User: The target is a DUF3887 domain-containing protein from Acinetobacter.

Target sequence: MKMKLVALSAVMFLASCDQIGKQALNSVPDPSPEQEQVAQEVFNHLRHAEFDALTENFTPELQAKVSEKNNKKLKKLAKSLPQVDYKTKKIVSKHFTEAEGKPSEYKVSYEYAYPDNLVQYDVSFDKPAGSAKIHDINIQIFGK

Starting minibinder: MSEELEEMLRELQRLFDQENYERMYAVLAEYLDRDEEATMSFLAEEYKTGDERVKELIRYLFRYYRKRKSENGDGFLPASVPQ

Predicted complex (target, then binder):
């Protein structure tokens, strides 16, 4: 048991190469039901420009950052999103970064496929099965 | 230029139909290396106008593109994909 952990640490040391990054992504757990629900609620609120409701699920740090600019970034994102219903939604990437003495980051990437567009919605939490407070979001639209 | 990208799409469709995903991604990577913006803008337009088979192909290509950007550093783009 301890030998497996030591081997993982040695692989992480060698993983200044691409190899360990890929393994970490493949073994990353899915978001918890609560994290999944919050991610979906935030995306829906964003699509409907309901900024007060959506920011309730942000960490205080993210809330302060977006409200400094009167939600300018969120307003731009909302205007960019497709106004029709999506056809499919799926997780296409999961990434968990742990570093000694540094904040962890758990990023989940959803692909929303629309008739004319693809949207990748990235949501960052602190860790798998951790808090459902969102630390950051990013949206990338393909086909606009 | 547009003829080149249409030839790329035909090759990608052929490889996709053969389920030769490794070669398909390698071909896309070559075009991304030459002109990422032009390649992605072309695929974005083809996604909008293409049939369901073309849309399915482009979903695979976009997932690869995003994974490649992530592996090569923080490659997330602003609210829209480069044209």
């Amino acid at each position: 048991m301890k030998m497996k952990l030591v081997a993982l640490s040695a692989v992480m040391f060698l993983a200044s190469c691409d190899q360990i990054g890929k393994q970490a992504l493949n073994s990353v757990p899915d978001p918890s039901p609560e994290q999944e629900q919050v991610a979906q609620e935030v995306f829906n609120h964003l699509r409907h420009a309901e900024f007060d409701a959506l920011t309730e699920n942000f960490t205080p740090e993210l809330q302060a950052k977006v409200s400094e600019k009167n939600n300018k970034k969120l307003k731009k994102l909302a205007k960019s999103l497709p106004q029709v219903d999506y056809k499919t939604k799926k997780i296409v990437s999961k990434h968990f970064t742990e570093a000694e003495g540094k904040p962890s980051e758990y990023k989940v990437s959803y692909e929303y496929a629309y008739p004319d567009n693809l949207v990748q919605y990235d949501v960052s939490f602190d860790k798998p099965a951790g808090s459902a407070k969102i630390h950051d979001i990013n949206i990338q639209i393909f086909g606009k | 230029m547009s003829e080149e990208l249409e030839e790329m799409l035909r090759e990608l469709q052929r490889l996709f139909d053969q389920e030769n995903y490794e070669r398909m991604y390698a071909v896309l990577a070559e075009y991304l290396d030459r002109d990422e913006e032009a390649t992605m803008s072309f695929l974005a337009e083809e996604y909008k106008t293409g049939d369901e088979r073309v849309k399915e192909l482009i979903r695979y290509l976009f997932r690869y593109y995003r994974k490649r950007k992530s592996e090569n550093g923080d490659g997330f783009l602003p609210a829209s994909v480069p044209q």

Every structure and outcome here is a model's prediction, untested by experiment.

The first round swaps R66D/L77E in the binder, whose starting pose is too uncertain to assign contacts. What happens?

Reply: The pair is predicted to destabilize the complex, so the start remains the incumbent. The pose is still unresolved, leaving no contacts to explain the loss.

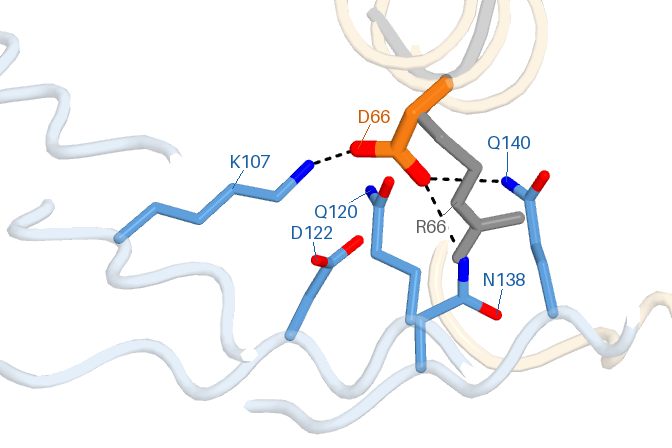
R66D overlaid near target Lys107, Gln120, Asp122, Asn138 and Gln140, with the old side chain gray, the new one orange and target residues blue. Only one of the repeated predictions is pictured each time, with dashes for its possible hydrogen bonds; the discussion ignores those that don't recur across predictions.

User: What about R66L/S80G, from the same start?

Reply: Predicted affinity is higher, and this becomes the incumbent. A pose emerges, with binder Leu66 against target Gln120 and Gln140, and Gly80 grazing target Gln140 and Ile141. An uncharged side chain may sit better across those glutamines, though either swap could be responsible.

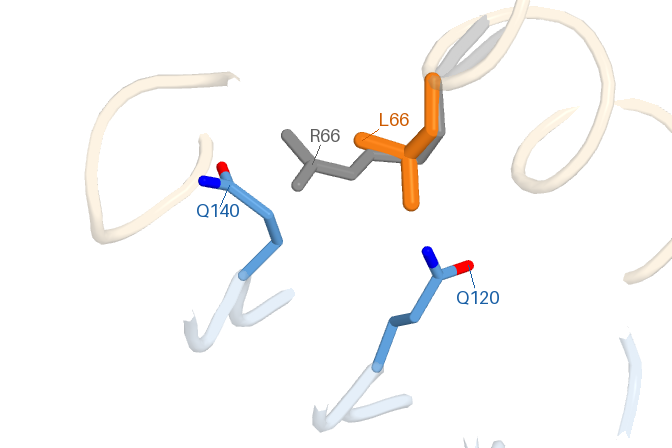
R66L beside target Gln120 and Gln140.

User: Next is A44G/F62T. Binder Ala44 rests on target Phe142, and Phe62 on target Leu118 and Phe142.

Reply: That is a predicted loss, and the incumbent stays. No reliable pose remains. Both swaps remove nonpolar surface, probably uncovering target Phe142, and glycine may also loosen the binder's helix.

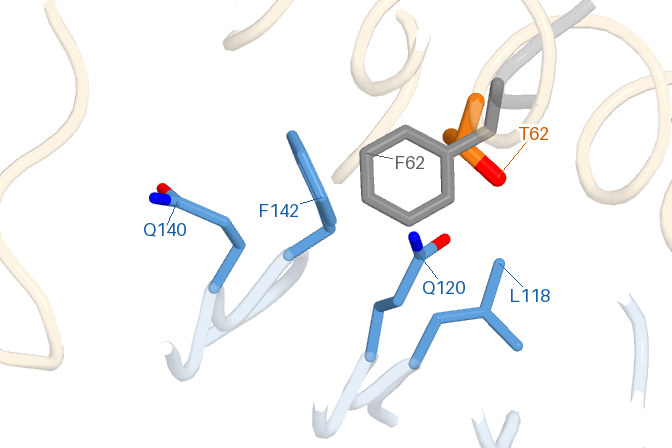
F62T with target Leu118, Gln120, Gln140 and Phe142.

User: And R68S/V81L? Binder Arg68 brushes target Ala7 and Leu14, while Val81 hydrogen-bonds to target Ile141, backbone to backbone.

Reply: Predicted affinity is essentially unchanged, so neither is kept. The pose shifts, Ser68 has no consistent partner, and Leu81 just reaches target Lys73. Neither original side chain appears essential.

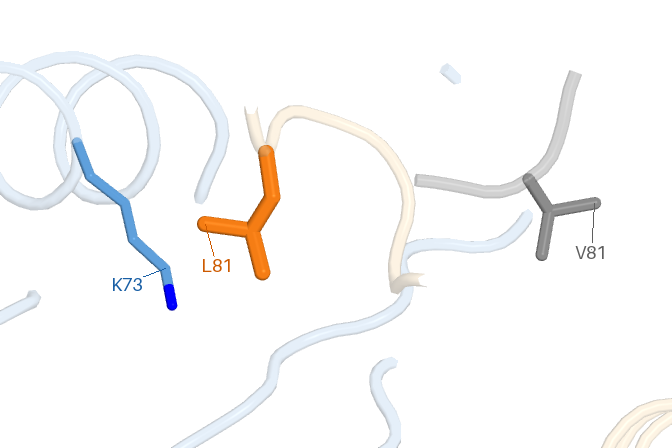
R68S/V81L, showing V81L near target Lys73.

User: Now Y47W/Y64Q/L77F/P78L. Binder Tyr47 hydrogen-bonds to target Tyr114's backbone and lies against Asp116, Asn117, Leu118 and Phe142. Tyr64 touches target Val11 and Leu14. Binder Leu77 meets target Asn138 and Gln140, and Pro78 skims target Ile139 and Gln140.

Reply: These are predicted to stabilize the complex, and all carry forward. In a shifted pose, Trp47 keeps tyrosine's partners and adds target Ala113 and a hydrogen bond to Pro115's backbone. Binder Phe77 meets target Leu77, Leu78 makes only light contact, and Gln64 has no steady partner. Binder Arg59 gains a salt bridge to target Glu111 but nears Lys90, while Lys55 loses its bond to target Pro115. The larger ring at 47 plausibly fills its site better, though no swap is isolated.

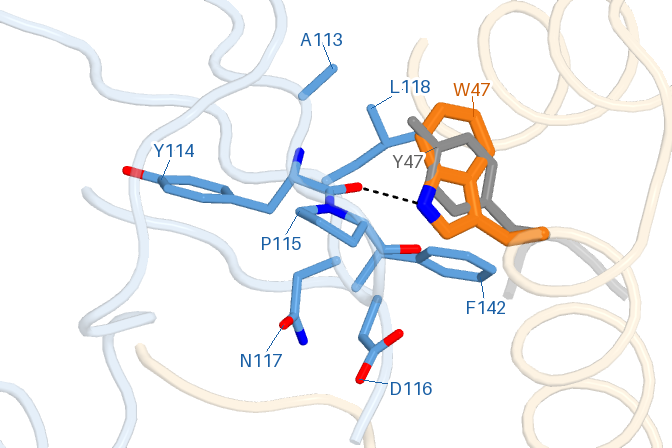
Y47W among target Ala113, Tyr114, Pro115, Asp116, Asn117, Leu118 and Phe142.

User: What does W47N/I58L do? Binder Trp47 has the contacts just described, and Ile58 leans on target Phe142.

Reply: By the model, this variant is far less likely to bind, and it is dropped. Its pose becomes uncertain. Small, polar asparagine probably cannot replace the indole's broad surface, although the reshaped side chain at 58 may contribute.

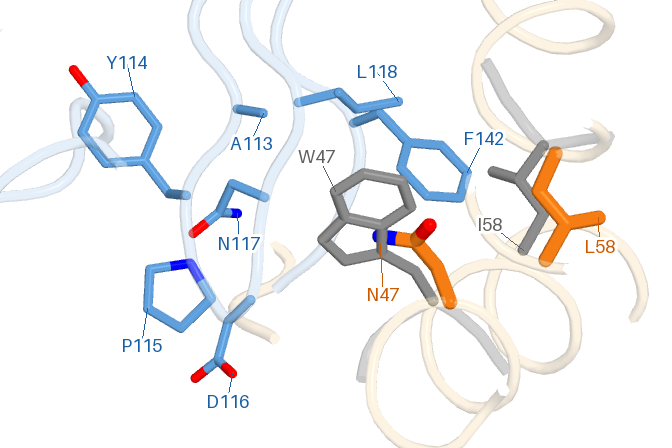
W47N/I58L overlaid by target Ala113, Tyr114, Pro115, Asp116, Asn117, Leu118 and Phe142.

User: Then F76E/P82I. Binder Phe76 sits against target Leu62, Val66 and Lys69, and Pro82 has no lasting contact.

Reply: A predicted gain makes this the incumbent. The binder repositions, with Glu76 forming a salt bridge to target Lys73 and a backbone hydrogen bond to Asn138. Ile82 pairs with the backbone of target Ile141 and Gly143. Unlike proline, isoleucine has an amide hydrogen to donate, which may help the strands join.

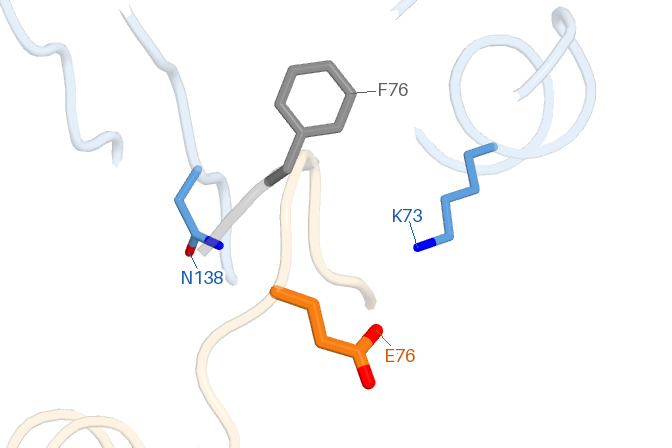
F76E with target Lys73 and Asn138.

User: How does R63H/E76A fare? Binder Arg63 touches target Val92 and pairs with Glu111, close to Lys90. Glu76 has those links to target Lys73 and Asn138.

Reply: Predicted affinity is lower, so the incumbent holds. As the pose moves, His63 retains target Val92 and Ala76 the backbone bond to target Asn138, but both salt bridges vanish. That is the likely cost, though their shares cannot be separated.

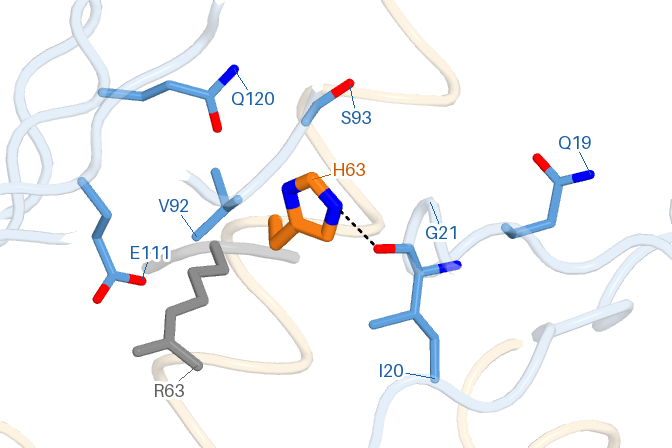
R63H near target Gln19, Ile20, Gly21, Val92, Ser93, Glu111 and Gln120.

User: Consider K48H/F77L. Binder Lys48 rests on target Asp116. Phe77 now lies on target Leu62, Lys65 and Val66, its backbone bonded to Lys73.

Reply: The swaps are predicted to destabilize the complex and are discarded. In the altered pose, His48 hydrogen-bonds to target Asp116 and touches Lys144. Binder Leu77 contacts target Leu62, Val66 and Ile137 but loses Lys65 and Lys73. Leucine may fit this helical face less well than phenylalanine.

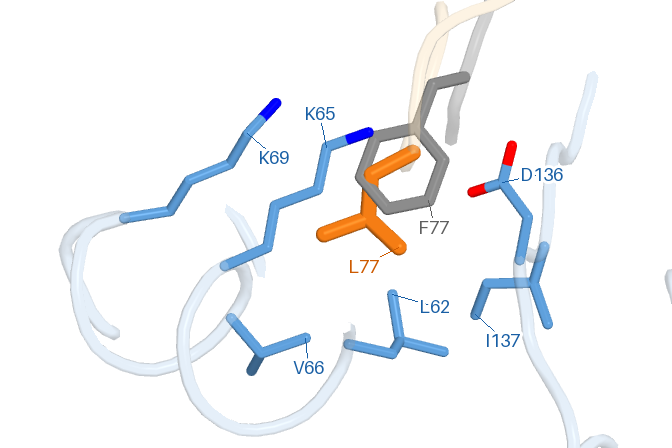
F77L near target Leu62, Lys65, Val66, Lys69, Asp136 and Ile137.

User: And F77Y/A79S? Binder Phe77 is on that same face, while Ala79 lightly touches target Leu77 and Asn138 through Gln140.

Reply: The model rates binding less likely, and the incumbent stands. The pose changes: Tyr77 leaves the helix for target Asp136 through Asn138 and hydrogen-bonds to Lys107, while Ser79 bonds to target Asp136. The hydroxyls find partners, but these apparently fail to repay the lost packing.

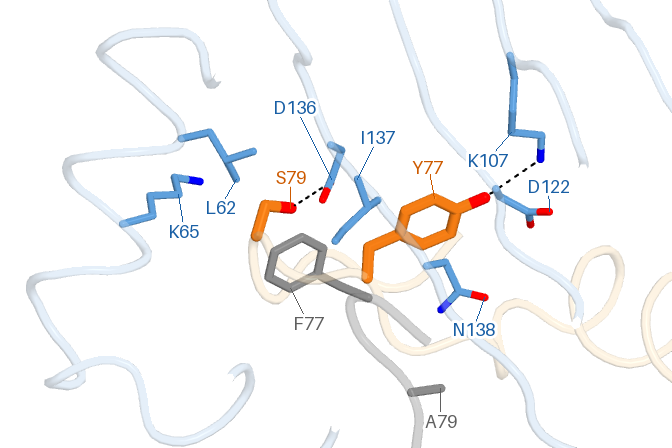
F77Y/A79S with target Leu62, Lys65, Lys107, Asp122, Asp136, Ile137 and Asn138.

User: Next, L43W/W47I/F62Y/I82M. Binder Leu43, Trp47 and Phe62 all contact target Phe142, with Phe62 also on Leu118, Gln120 and Gln140. Ile82 pairs with the target's strand.

Reply: The predicted loss is large, and nothing is kept. The model cannot place the binder reliably. Removing the indole at 47 while adding bulk at 43 and a hydroxyl at 62 probably disrupts the fit around target Phe142.

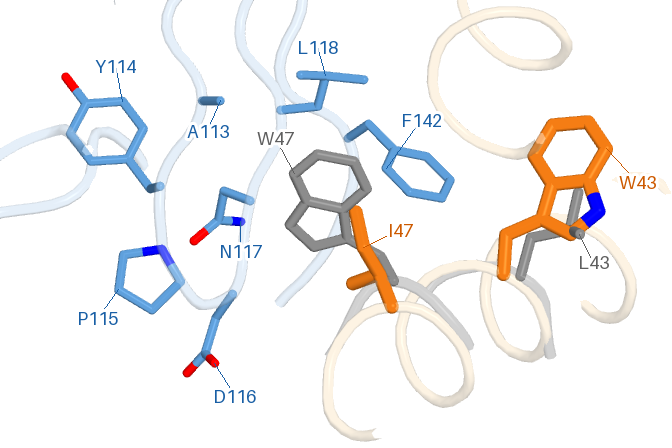
W47I and L43W overlaid by target Ala113, Tyr114, Pro115, Asp116, Asn117, Leu118 and Phe142.

User: What of K48F/E76N/F77N/I82V? Binder Lys48 touches target Asp116, Glu76 bridges to target Lys73, Phe77 covers the target helix, and Ile82 bonds to target Ile141 and Gly143.

Reply: Predicted affinity is much lower, leaving the incumbent in place. There is no dependable pose. Losing the ring at 77 and the charges at 48 and 76 could weaken several anchors together, and valine may matter too.

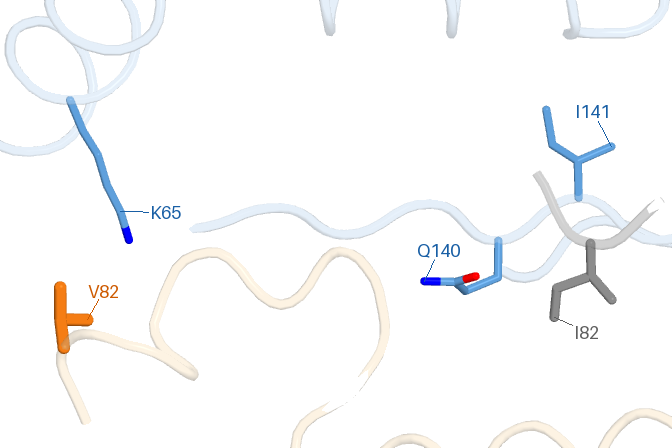
I82V overlaid near target Lys65, Gln140 and Ile141.

User: Now L43V/F62I/R63S/L78M. Binder Leu43 and Phe62 flank target Phe142, Arg63 pairs with target Glu111, and Leu78 contacts target Leu74 and Ile137.

Reply: These are predicted to destabilize the complex severely and are set aside. No clear pose survives. Valine and isoleucine branch near the backbone and suit helices less well, while serine cannot form the salt bridge. Any of these might contribute.

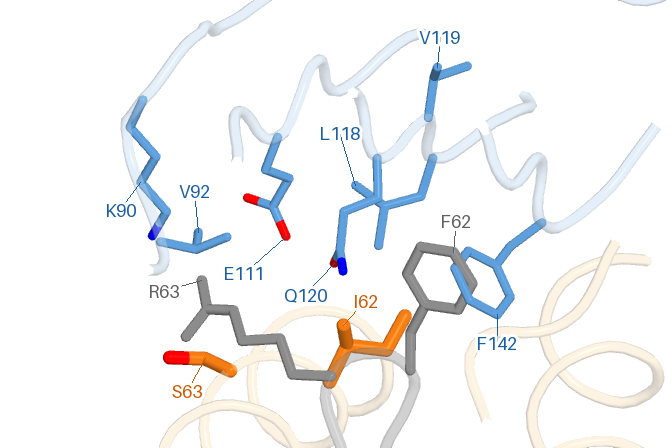
F62I and R63S with target Lys90, Val92, Glu111, Leu118, Val119, Gln120 and Phe142.

User: How about R59A/F62L? Binder Arg59 touches target Leu118 and pairs with Glu111, near Lys90. Phe62 contacts target Leu118, Gln120, Gln140 and Phe142.

Reply: This version is more likely to bind, by the model, and becomes the incumbent. In the adjusted pose, Ala59 only grazes target Glu111 and Leu118, while binder Leu62 holds target Leu118 and Phe142. Relieving repulsion from target Lys90 may outweigh the lost bridge, since binder Arg63 still pairs with Glu111. Leucine keeps position 62 nonpolar and helix-friendly.

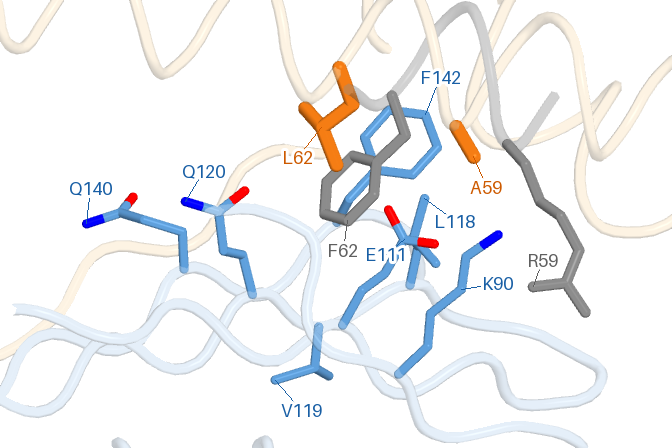
R59A/F62L with target Lys90, Glu111, Leu118, Val119, Gln120, Gln140 and Phe142.

User: And E76L/I82V? Binder Glu76 now has just its backbone bond to target Asn138. Ile82 pairs with target Ile141 and Gly143 and touches Phe142.

Reply: Predicted affinity falls sharply, so both are rejected. The pose shifts, and Leu76 bonds to target Asp136 instead. Val82 keeps target Phe142 but loses the backbone pairing, while binder Phe77 leaves target Leu62 and Lys65. The loop and strand seem to slip out of alignment.

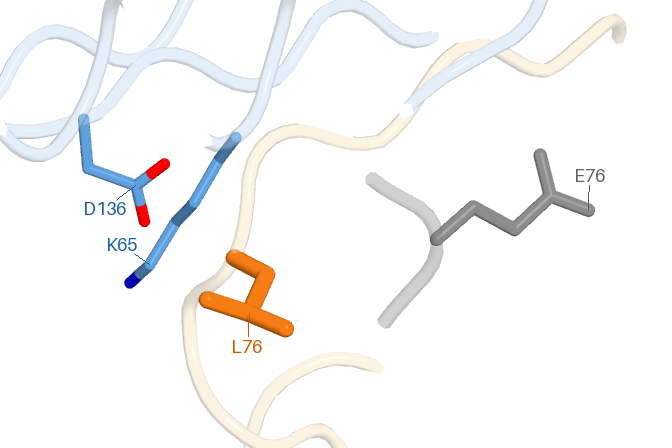
E76L overlaid near target Lys65 and Asp136.

User: What happens with K48G/A79D? Binder Lys48 rests on target Asp116, and Ala79 on target Leu77.

Reply: It is a predicted loss, and the incumbent remains. Gly48 skims target Pro115 and Asp116, and Asp79 hardly reaches target Lys73 and Lys76. Backbone bonds from binder Glu76, Leu78 and Gly80 to target Asn138 and Ile139 disappear. A charge beside target Leu77 may push the strand away, though glycine's role is not separable.

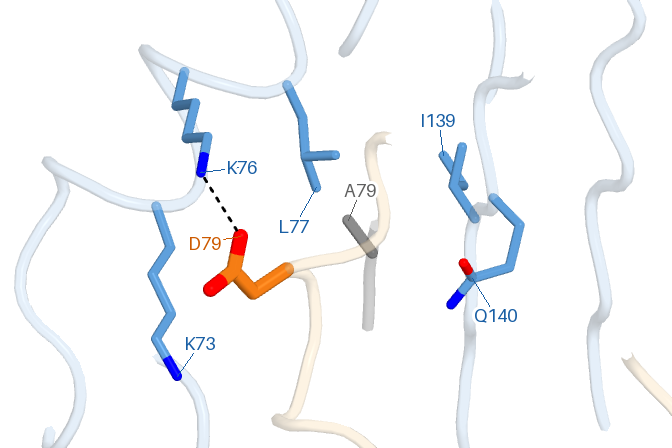
A79D near target Lys73, Lys76, Leu77, Ile139 and Gln140.

User: Which design is best overall, and what does this target want?

Reply: The best is the incumbent from the R59A/F62L round, with a confidently modelled interface and far higher predicted affinity than the start. It carries Y47W/R59A/F62L/Y64Q/R66L/F76E/L77F/P78L/S80G/P82I.

Final sequence: MSEELEEMLRELQRLFDQENYERMYAVLAEYLDRDEEATMSFLAEEWKTGDERVKELIAYLLRQYLKRKSENGDGEFLAGVIQ

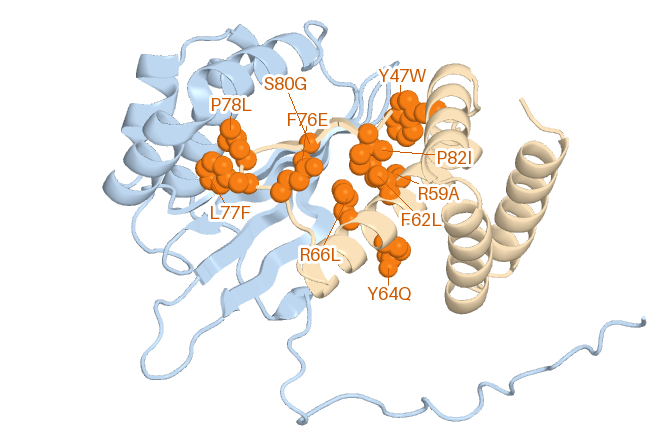
The final complex, with the target pale blue, the binder pale orange and side chains differing from the start as orange spheres.

The predictions favor a nonpolar cluster around target Leu118 and Phe142, built from binder Leu43, Ala44, Trp47, Ile58 and Leu62, with tryptophan also bonding to the target's loop backbone. Nearby, they favor binder Lys48 by target Asp116, Arg63 paired with target Glu111, a small neutral residue at 59, and Leu66 across target Gln120 and Gln140.

They also favor backbone pairing of binder Leu78, Gly80 and Ile82 along target Ile139 to Gly143. Binder Glu76 leads into that strand, while Phe77 and Ala79 give nonpolar contact with the target's helices.

Because swaps come in groups, individual preferences remain inferences. The predictions argue against shrinking binder Trp47, placing polar or beta-branched residues at 62, replacing Phe77, making 79 polar, or putting proline or valine at 82.